The target is a HIRAN domain-containing protein from Pseudomonadota: MNRRSFLSTLTALLGAGGASAATLSLGGQSNTEHRIELLRSPIAGFQYHDGETVWSQLRVADALQLIREADNVHDPRAVRVEWQGHILGYVPRLDNATISYLLDHQQNLQAYITALEESRNPWQRVTFTVHLAT

The starting design is a 79-residue minibinder: HEGESEEEREARIKKLLEKAYEEFVAWMKEVAENSRSKEAIEEIKRYFVILLMLMVKHGEEELMFKLTKAIFEFLAIVQ

The site includes the target's N-terminal helical segment (Phe6, Thr9, Leu13), a largely looped stretch from Leu24 to His34, strands bearing Ile36 and Leu132, and a helix bearing Thr98, Tyr101 and His105. The binder's first helix lies along the N-terminal segment, its second reaches across the site, and its third meets Tyr101 and the region around Leu132. All structures and binding effects described here are computed, and none has been measured. Each mutant is made from, and compared with, the best design so far, called the template. Substitutions are always in the binder.

The first mutant changes Ile50 to Asn in the second helix, and the predicted effect is positive. Isoleucine packed against the target's Leu10 and Leu24, whereas asparagine only grazes Leu24 and Ser25. The gain may arise elsewhere, since the binder's Glu61 now lies against the target's Tyr101 and hydrogen-bonds to His105. This mutant becomes the template.

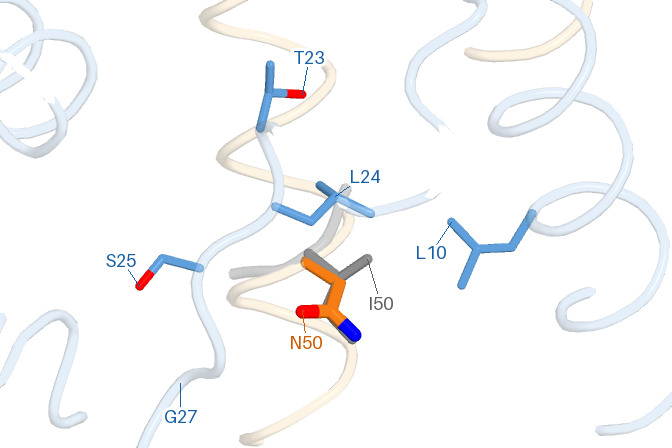
Ile50 to Asn near the target's Leu10, Leu24 and Ser25, with the old side chain gray, the new one orange and target residues blue. Here and below, any dashes link polar atoms that lie close in one sampled model; only those that persist from model to model count as bonds in the text.

Changing Phe65 to Val in the third helix leaves predicted binding about the same. The ring rested on the target's His105, and valine merely brushes Tyr101, so the aromatic contact seems to contribute little. The template stays.

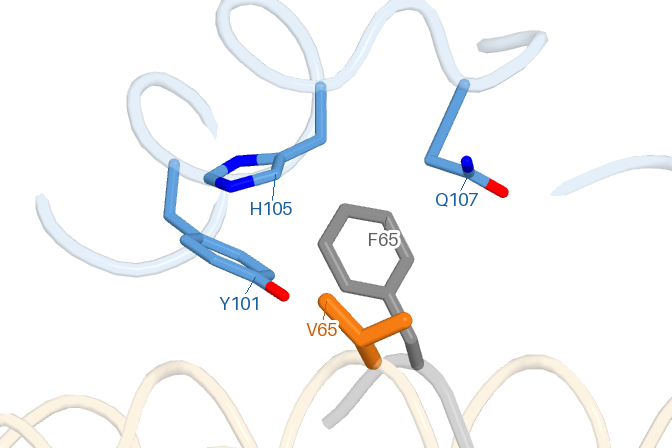
Phe65 to Val beside the target's Tyr101, His105 and Gln107.

Phe48 to Lys together with Phe72 to Ser gives a far poorer predicted binder. Both rings covered the target's Ile36 and Leu132, and Phe72 also reached His34, Ala133 and Thr134. Lysine hydrogen-bonds to Thr134, serine finds no lasting partner, and the binder shifts. Polar groups appear to be a poor exchange for rings on this hydrophobic patch.

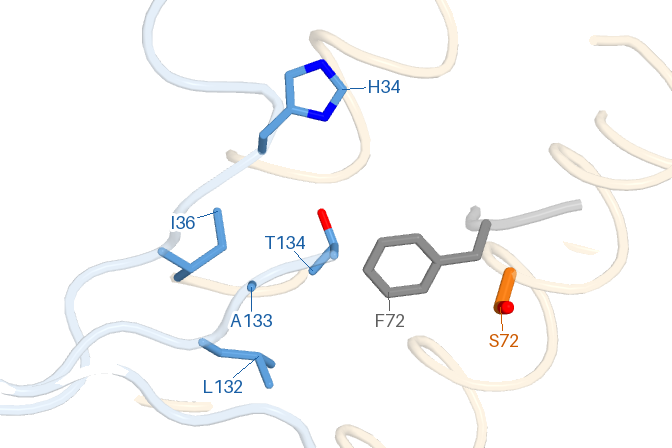
Phe72 to Ser, with the target's His34, Ile36, Leu132, Ala133 and Thr134.

For Phe48 to Met with Val56 to Gln, both in the second helix, the predicted effect is strongly negative. The binder moves, and neither new residue keeps a steady hold on the target. Flexible methionine may be unable to replace a flat ring on Ile36 and Leu132, or glutamine may be too long for valine's place against Thr98 and Tyr101.

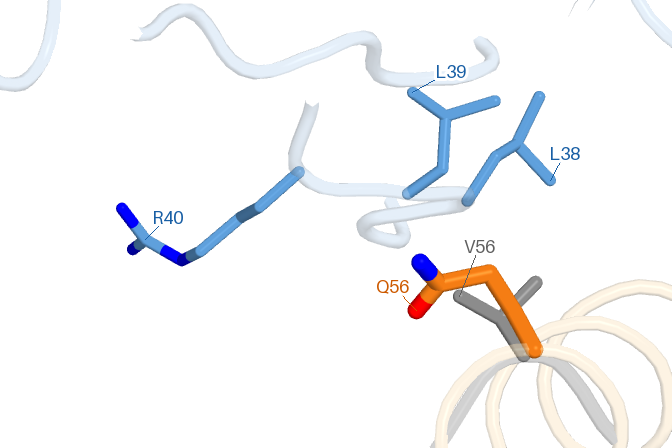
Val56 to Gln near the target's Leu38, Leu39 and Arg40, with the old binder laid onto the new pose.

The mutant combining Val56 to Leu and Phe72 to Leu is a much poorer predicted binder. Leu56 touches the target's Ala97 instead of Thr98 and Tyr101, while Leu72 keeps Leu132 and Thr134 but loses His34, Ile36 and Ala133. Both substitutions preserve hydrophobicity, which suggests that shape matters at one or both positions.

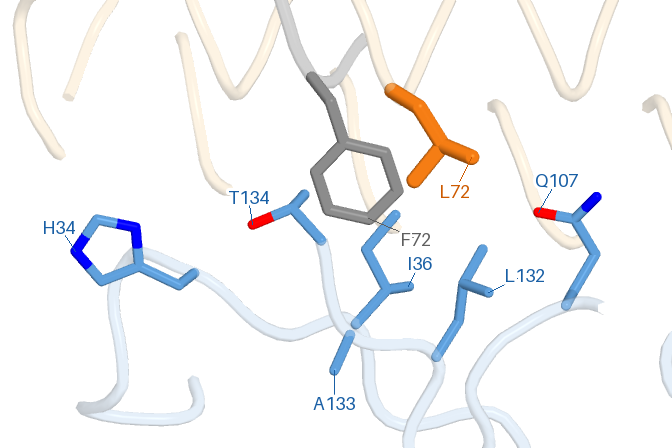
Phe72 to Leu among the target's His34, Ile36, Leu132 and Thr134.

Arg9 to Leu in the first helix, with Tyr47 to Leu in the second, is neutral for predicted binding. Arginine's hydrogen bonds to the target backbone at Ala16 and Gly17 disappear, and Leu47 retains Phe6 and Leu7 but not Leu10. The lost contacts seem dispensable, and the template is unchanged.

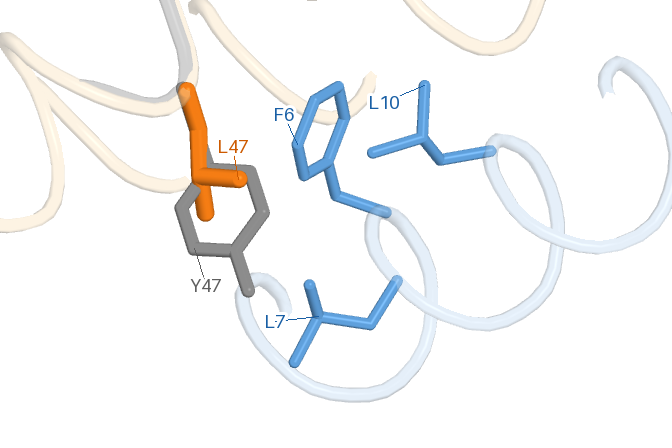
Tyr47 to Leu against the target's Phe6, Leu7 and Leu10.

With Glu23 to Leu and Glu43 to Arg, the predicted effect is severely negative. Glu23 lay against the target's Ser5 and Phe6 and hydrogen-bonded to Thr9, while Glu43 formed a salt bridge with Arg3. The mutant cannot be placed on the target with confidence. Leucine's side chain cannot hydrogen-bond, and arginine would bring like charges together, so either could be responsible.

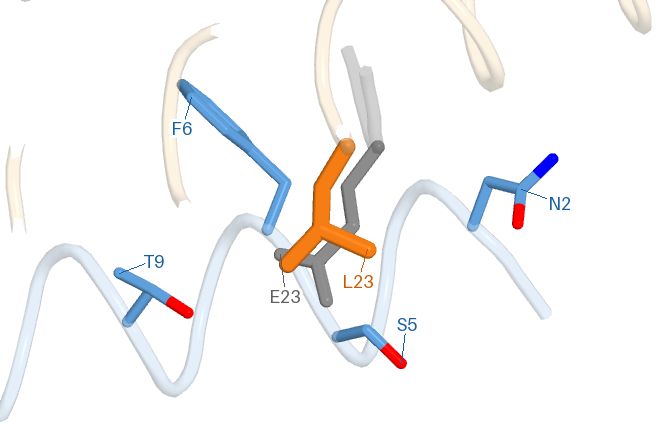
Glu23 to Leu, with the target's Asn2, Ser5, Phe6 and Thr9.

Asn50 to Lys plus Val56 to Ile yields a poorer predicted binder. Lysine gains a hydrogen bond to the backbone of the target's Leu24, but isoleucine trades Tyr101 for Ala97, and the binder's Glu61 loses Tyr101 and His105. Extra bulk at position 56 may disturb the fit against this target helix, although the lysine could also be at fault.

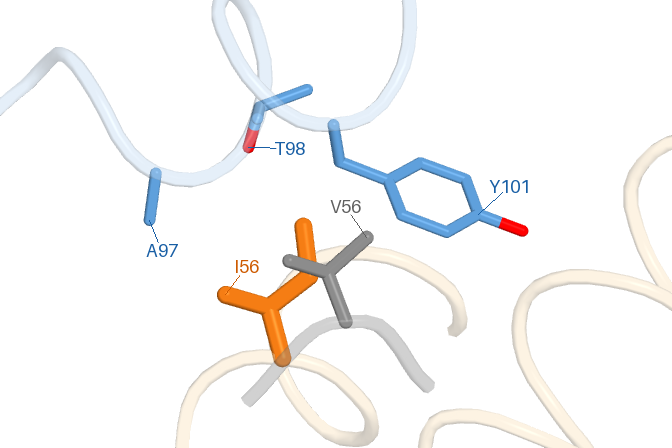
Val56 to Ile facing the target's Ala97, Thr98 and Tyr101.

When Ala20 to Asp is paired with Glu61 to Ile, the predicted effect is strongly negative. Ala20 sat against the target's Phe6 and Thr9, where a charge would probably be costly to bury. Aspartate makes no stable contact, and the binder shifts, its first helix losing Leu13. Ile61 still touches His105 but gives up the hydrogen bond and the contact with Tyr101.

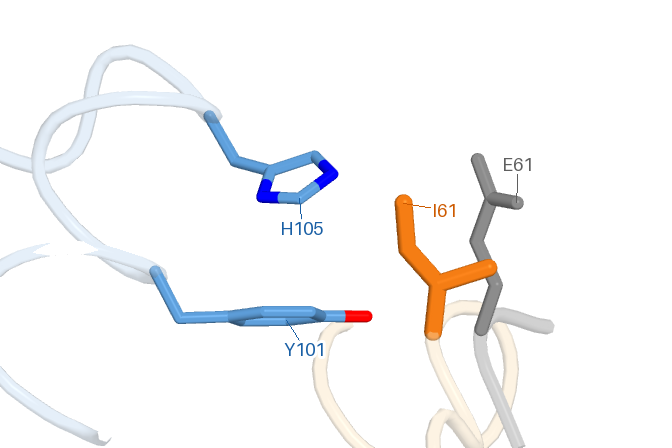
Glu61 to Ile beside the target's Tyr101 and His105.

Tyr47 to Gly with Met53 to Lys, both in the second helix, makes a better predicted binder. Glycine abandons nearly all of tyrosine's packing on the target's Phe6, Leu7 and Leu10. Lysine hydrogen-bonds to Ser25, which methionine only rested against, and the binder's Asn50 now bonds to that residue's backbone. Polar partners plausibly suit this loop, though the two substitutions cannot be separated. Glu61's bond to His105 is lost, so it appears inessential. Both substitutions enter the template.

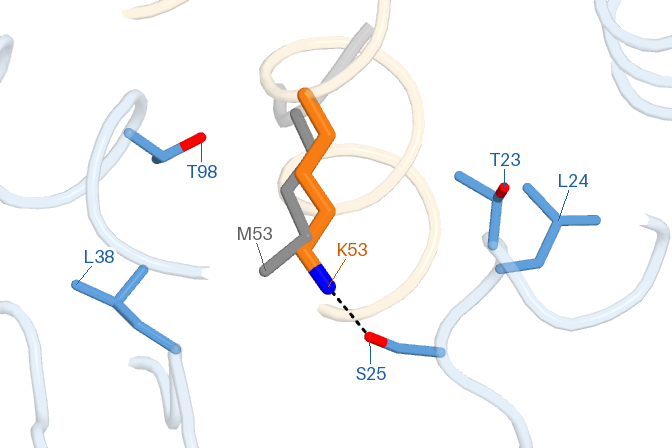
Met53 to Lys near the target's Leu24, Ser25, Leu38 and Thr98.

The predicted effect of Val56 to Ala with Phe65 to Asp is positive. Alanine keeps the target's Ala97 and Thr98 while releasing Tyr101. That tyrosine, which Phe65 scarcely touched in the template, now hydrogen-bonds to the side chain and backbone of Asp65 and to the backbone of the binder's Met64. A smaller residue at 56 may let the helices settle together, and aspartate may add to this. Both are carried forward.

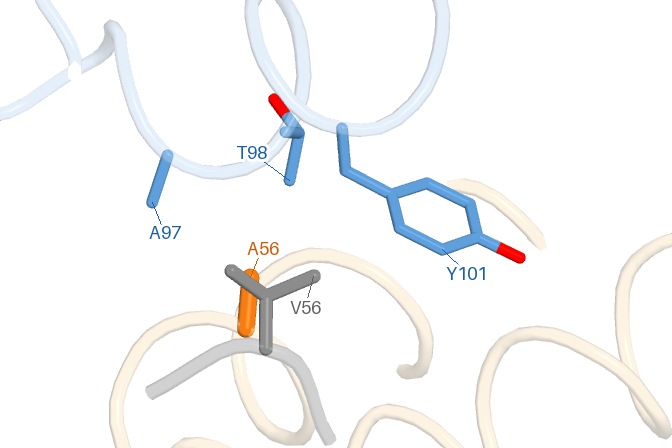
Val56 to Ala facing the target's Ala97, Thr98 and Tyr101.

Ala26 to Ser with Asn50 to Ile produces no clear change in predicted binding. Serine touches the target's Asn2 as alanine did. Isoleucine exchanges Leu24 and the Ser25 hydrogen bond for packing on Leu10, so asparagine's earlier advantage seems to depend on its surroundings. The template keeps Ala26 and Asn50.

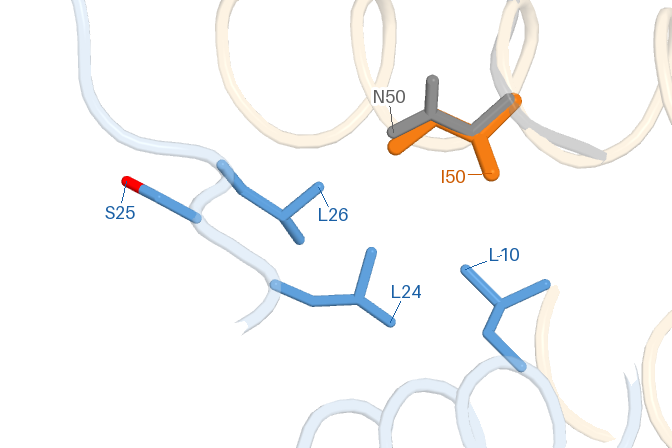
Asn50 to Ile, with the target's Leu10, Leu24, Ser25 and Leu26.

Ala20 to Met and Glu23 to His together give a poorer predicted binder. Methionine adds contacts with the target's Met1 and Leu10, and histidine bonds to the Met1 backbone instead of Thr9. The binder shifts and loses first-helix contacts with Ala12, Leu13 and Ala16, suggesting that the new interactions come at the expense of the helix's seating.

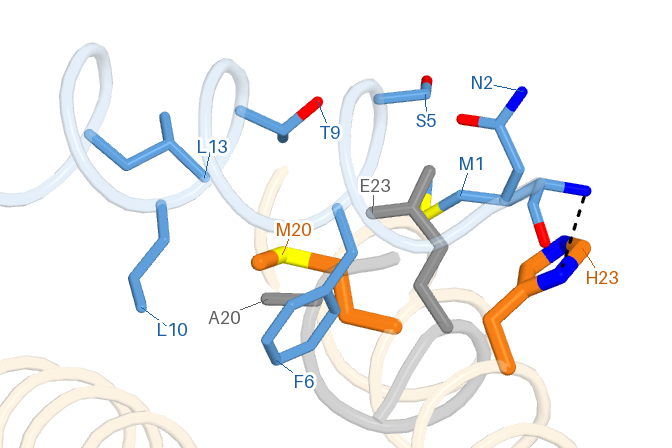
Glu23 to His and Ala20 to Met along the target's Met1, Phe6, Thr9 and Leu10.

For Asp65 to Lys with Ile71 to Val, the predicted effect is neutral, and the template stands. Lys65 retains the backbone hydrogen bond to the target's Tyr101 but not the side-chain one, and residue 71 only skims Ile36 in either form. The charge at 65 appears unimportant.

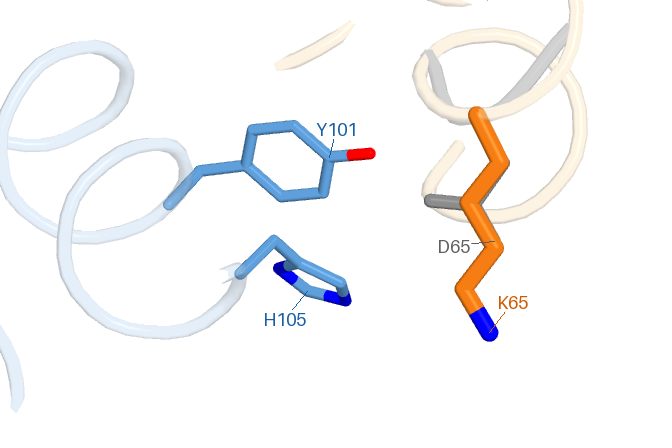
Asp65 to Lys beside the target's Tyr101 and His105.

Asp65 to Pro, on its own, also leaves predicted binding about level and is not adopted. Proline makes neither hydrogen bond and hardly touches the target's Tyr101. This tolerance hints that the earlier gain owed more to Ala56 than to Asp65.

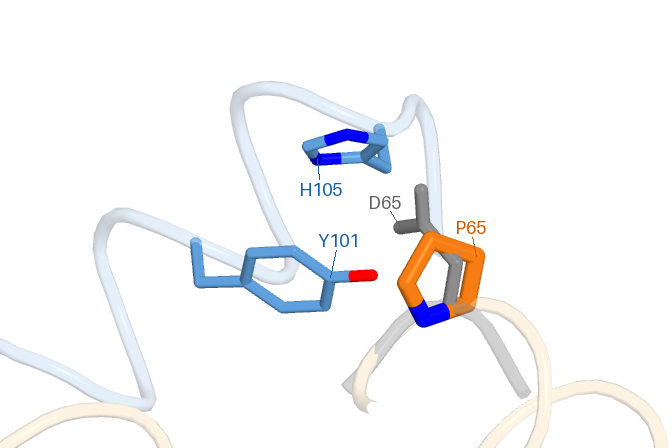
Asp65 to Pro beside the target's Tyr101 and His105.

The mutant with Ala20 to Gly and Leu51 to Met is an equivalent predicted binder, so the template is retained. Glycine loosens contact with the target's Phe6 and Thr9, while methionine keeps Phe6 and adds Leu10. Either both are tolerated or one offsets the other.

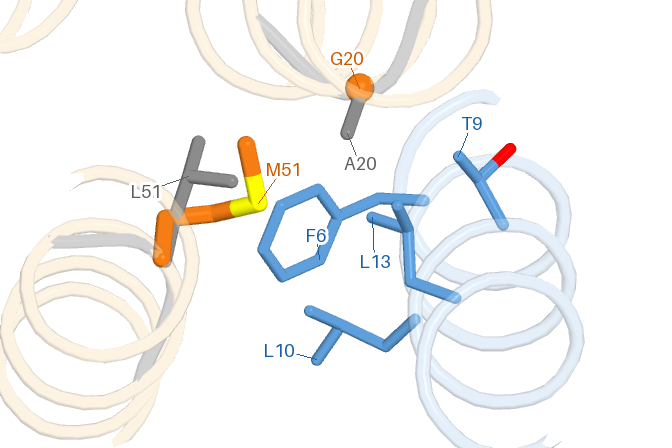
Leu51 to Met and Ala20 to Gly near the target's Phe6, Thr9, Leu10 and Leu13.

The best design carries Tyr47 to Gly, Ile50 to Asn, Met53 to Lys, Val56 to Ala and Phe65 to Asp. It is a far better predicted binder than the starting design, with a confidently modelled interface. Its sequence is: HEGESEEEREARIKKLLEKAYEEFVAWMKEVAENSRSKEAIEEIKRGFVNLLKLMAKHGEEELMDKLTKAIFEFLAIVQ

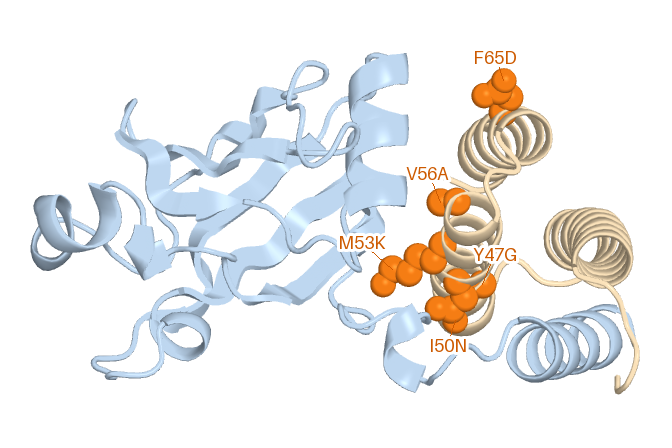
The final complex, with the target pale blue, the binder pale orange and side chains that differ from the start shown as orange spheres.

The predictions favor a binder with Phe48 and Phe72 over the target's Ile36 and Leu132, and small residues at position 20, against Phe6 and Thr9, and position 56, against Ala97 and Thr98. They also favor keeping Glu23 for the target's Thr9 and Glu43 for its Arg3. These preferences are inferred from paired substitutions, so the share of each position is uncertain. Asn50 and Lys53 suit the loop around the target's Ser25, although isoleucine at 50 can serve as well. Binder position 47 needs no large side chain, and 65 accepts very different ones. The changes to avoid are loss of the rings at 48 and 72, bulk or charge at 20, anything larger than valine at 56, and replacement of the two glutamates.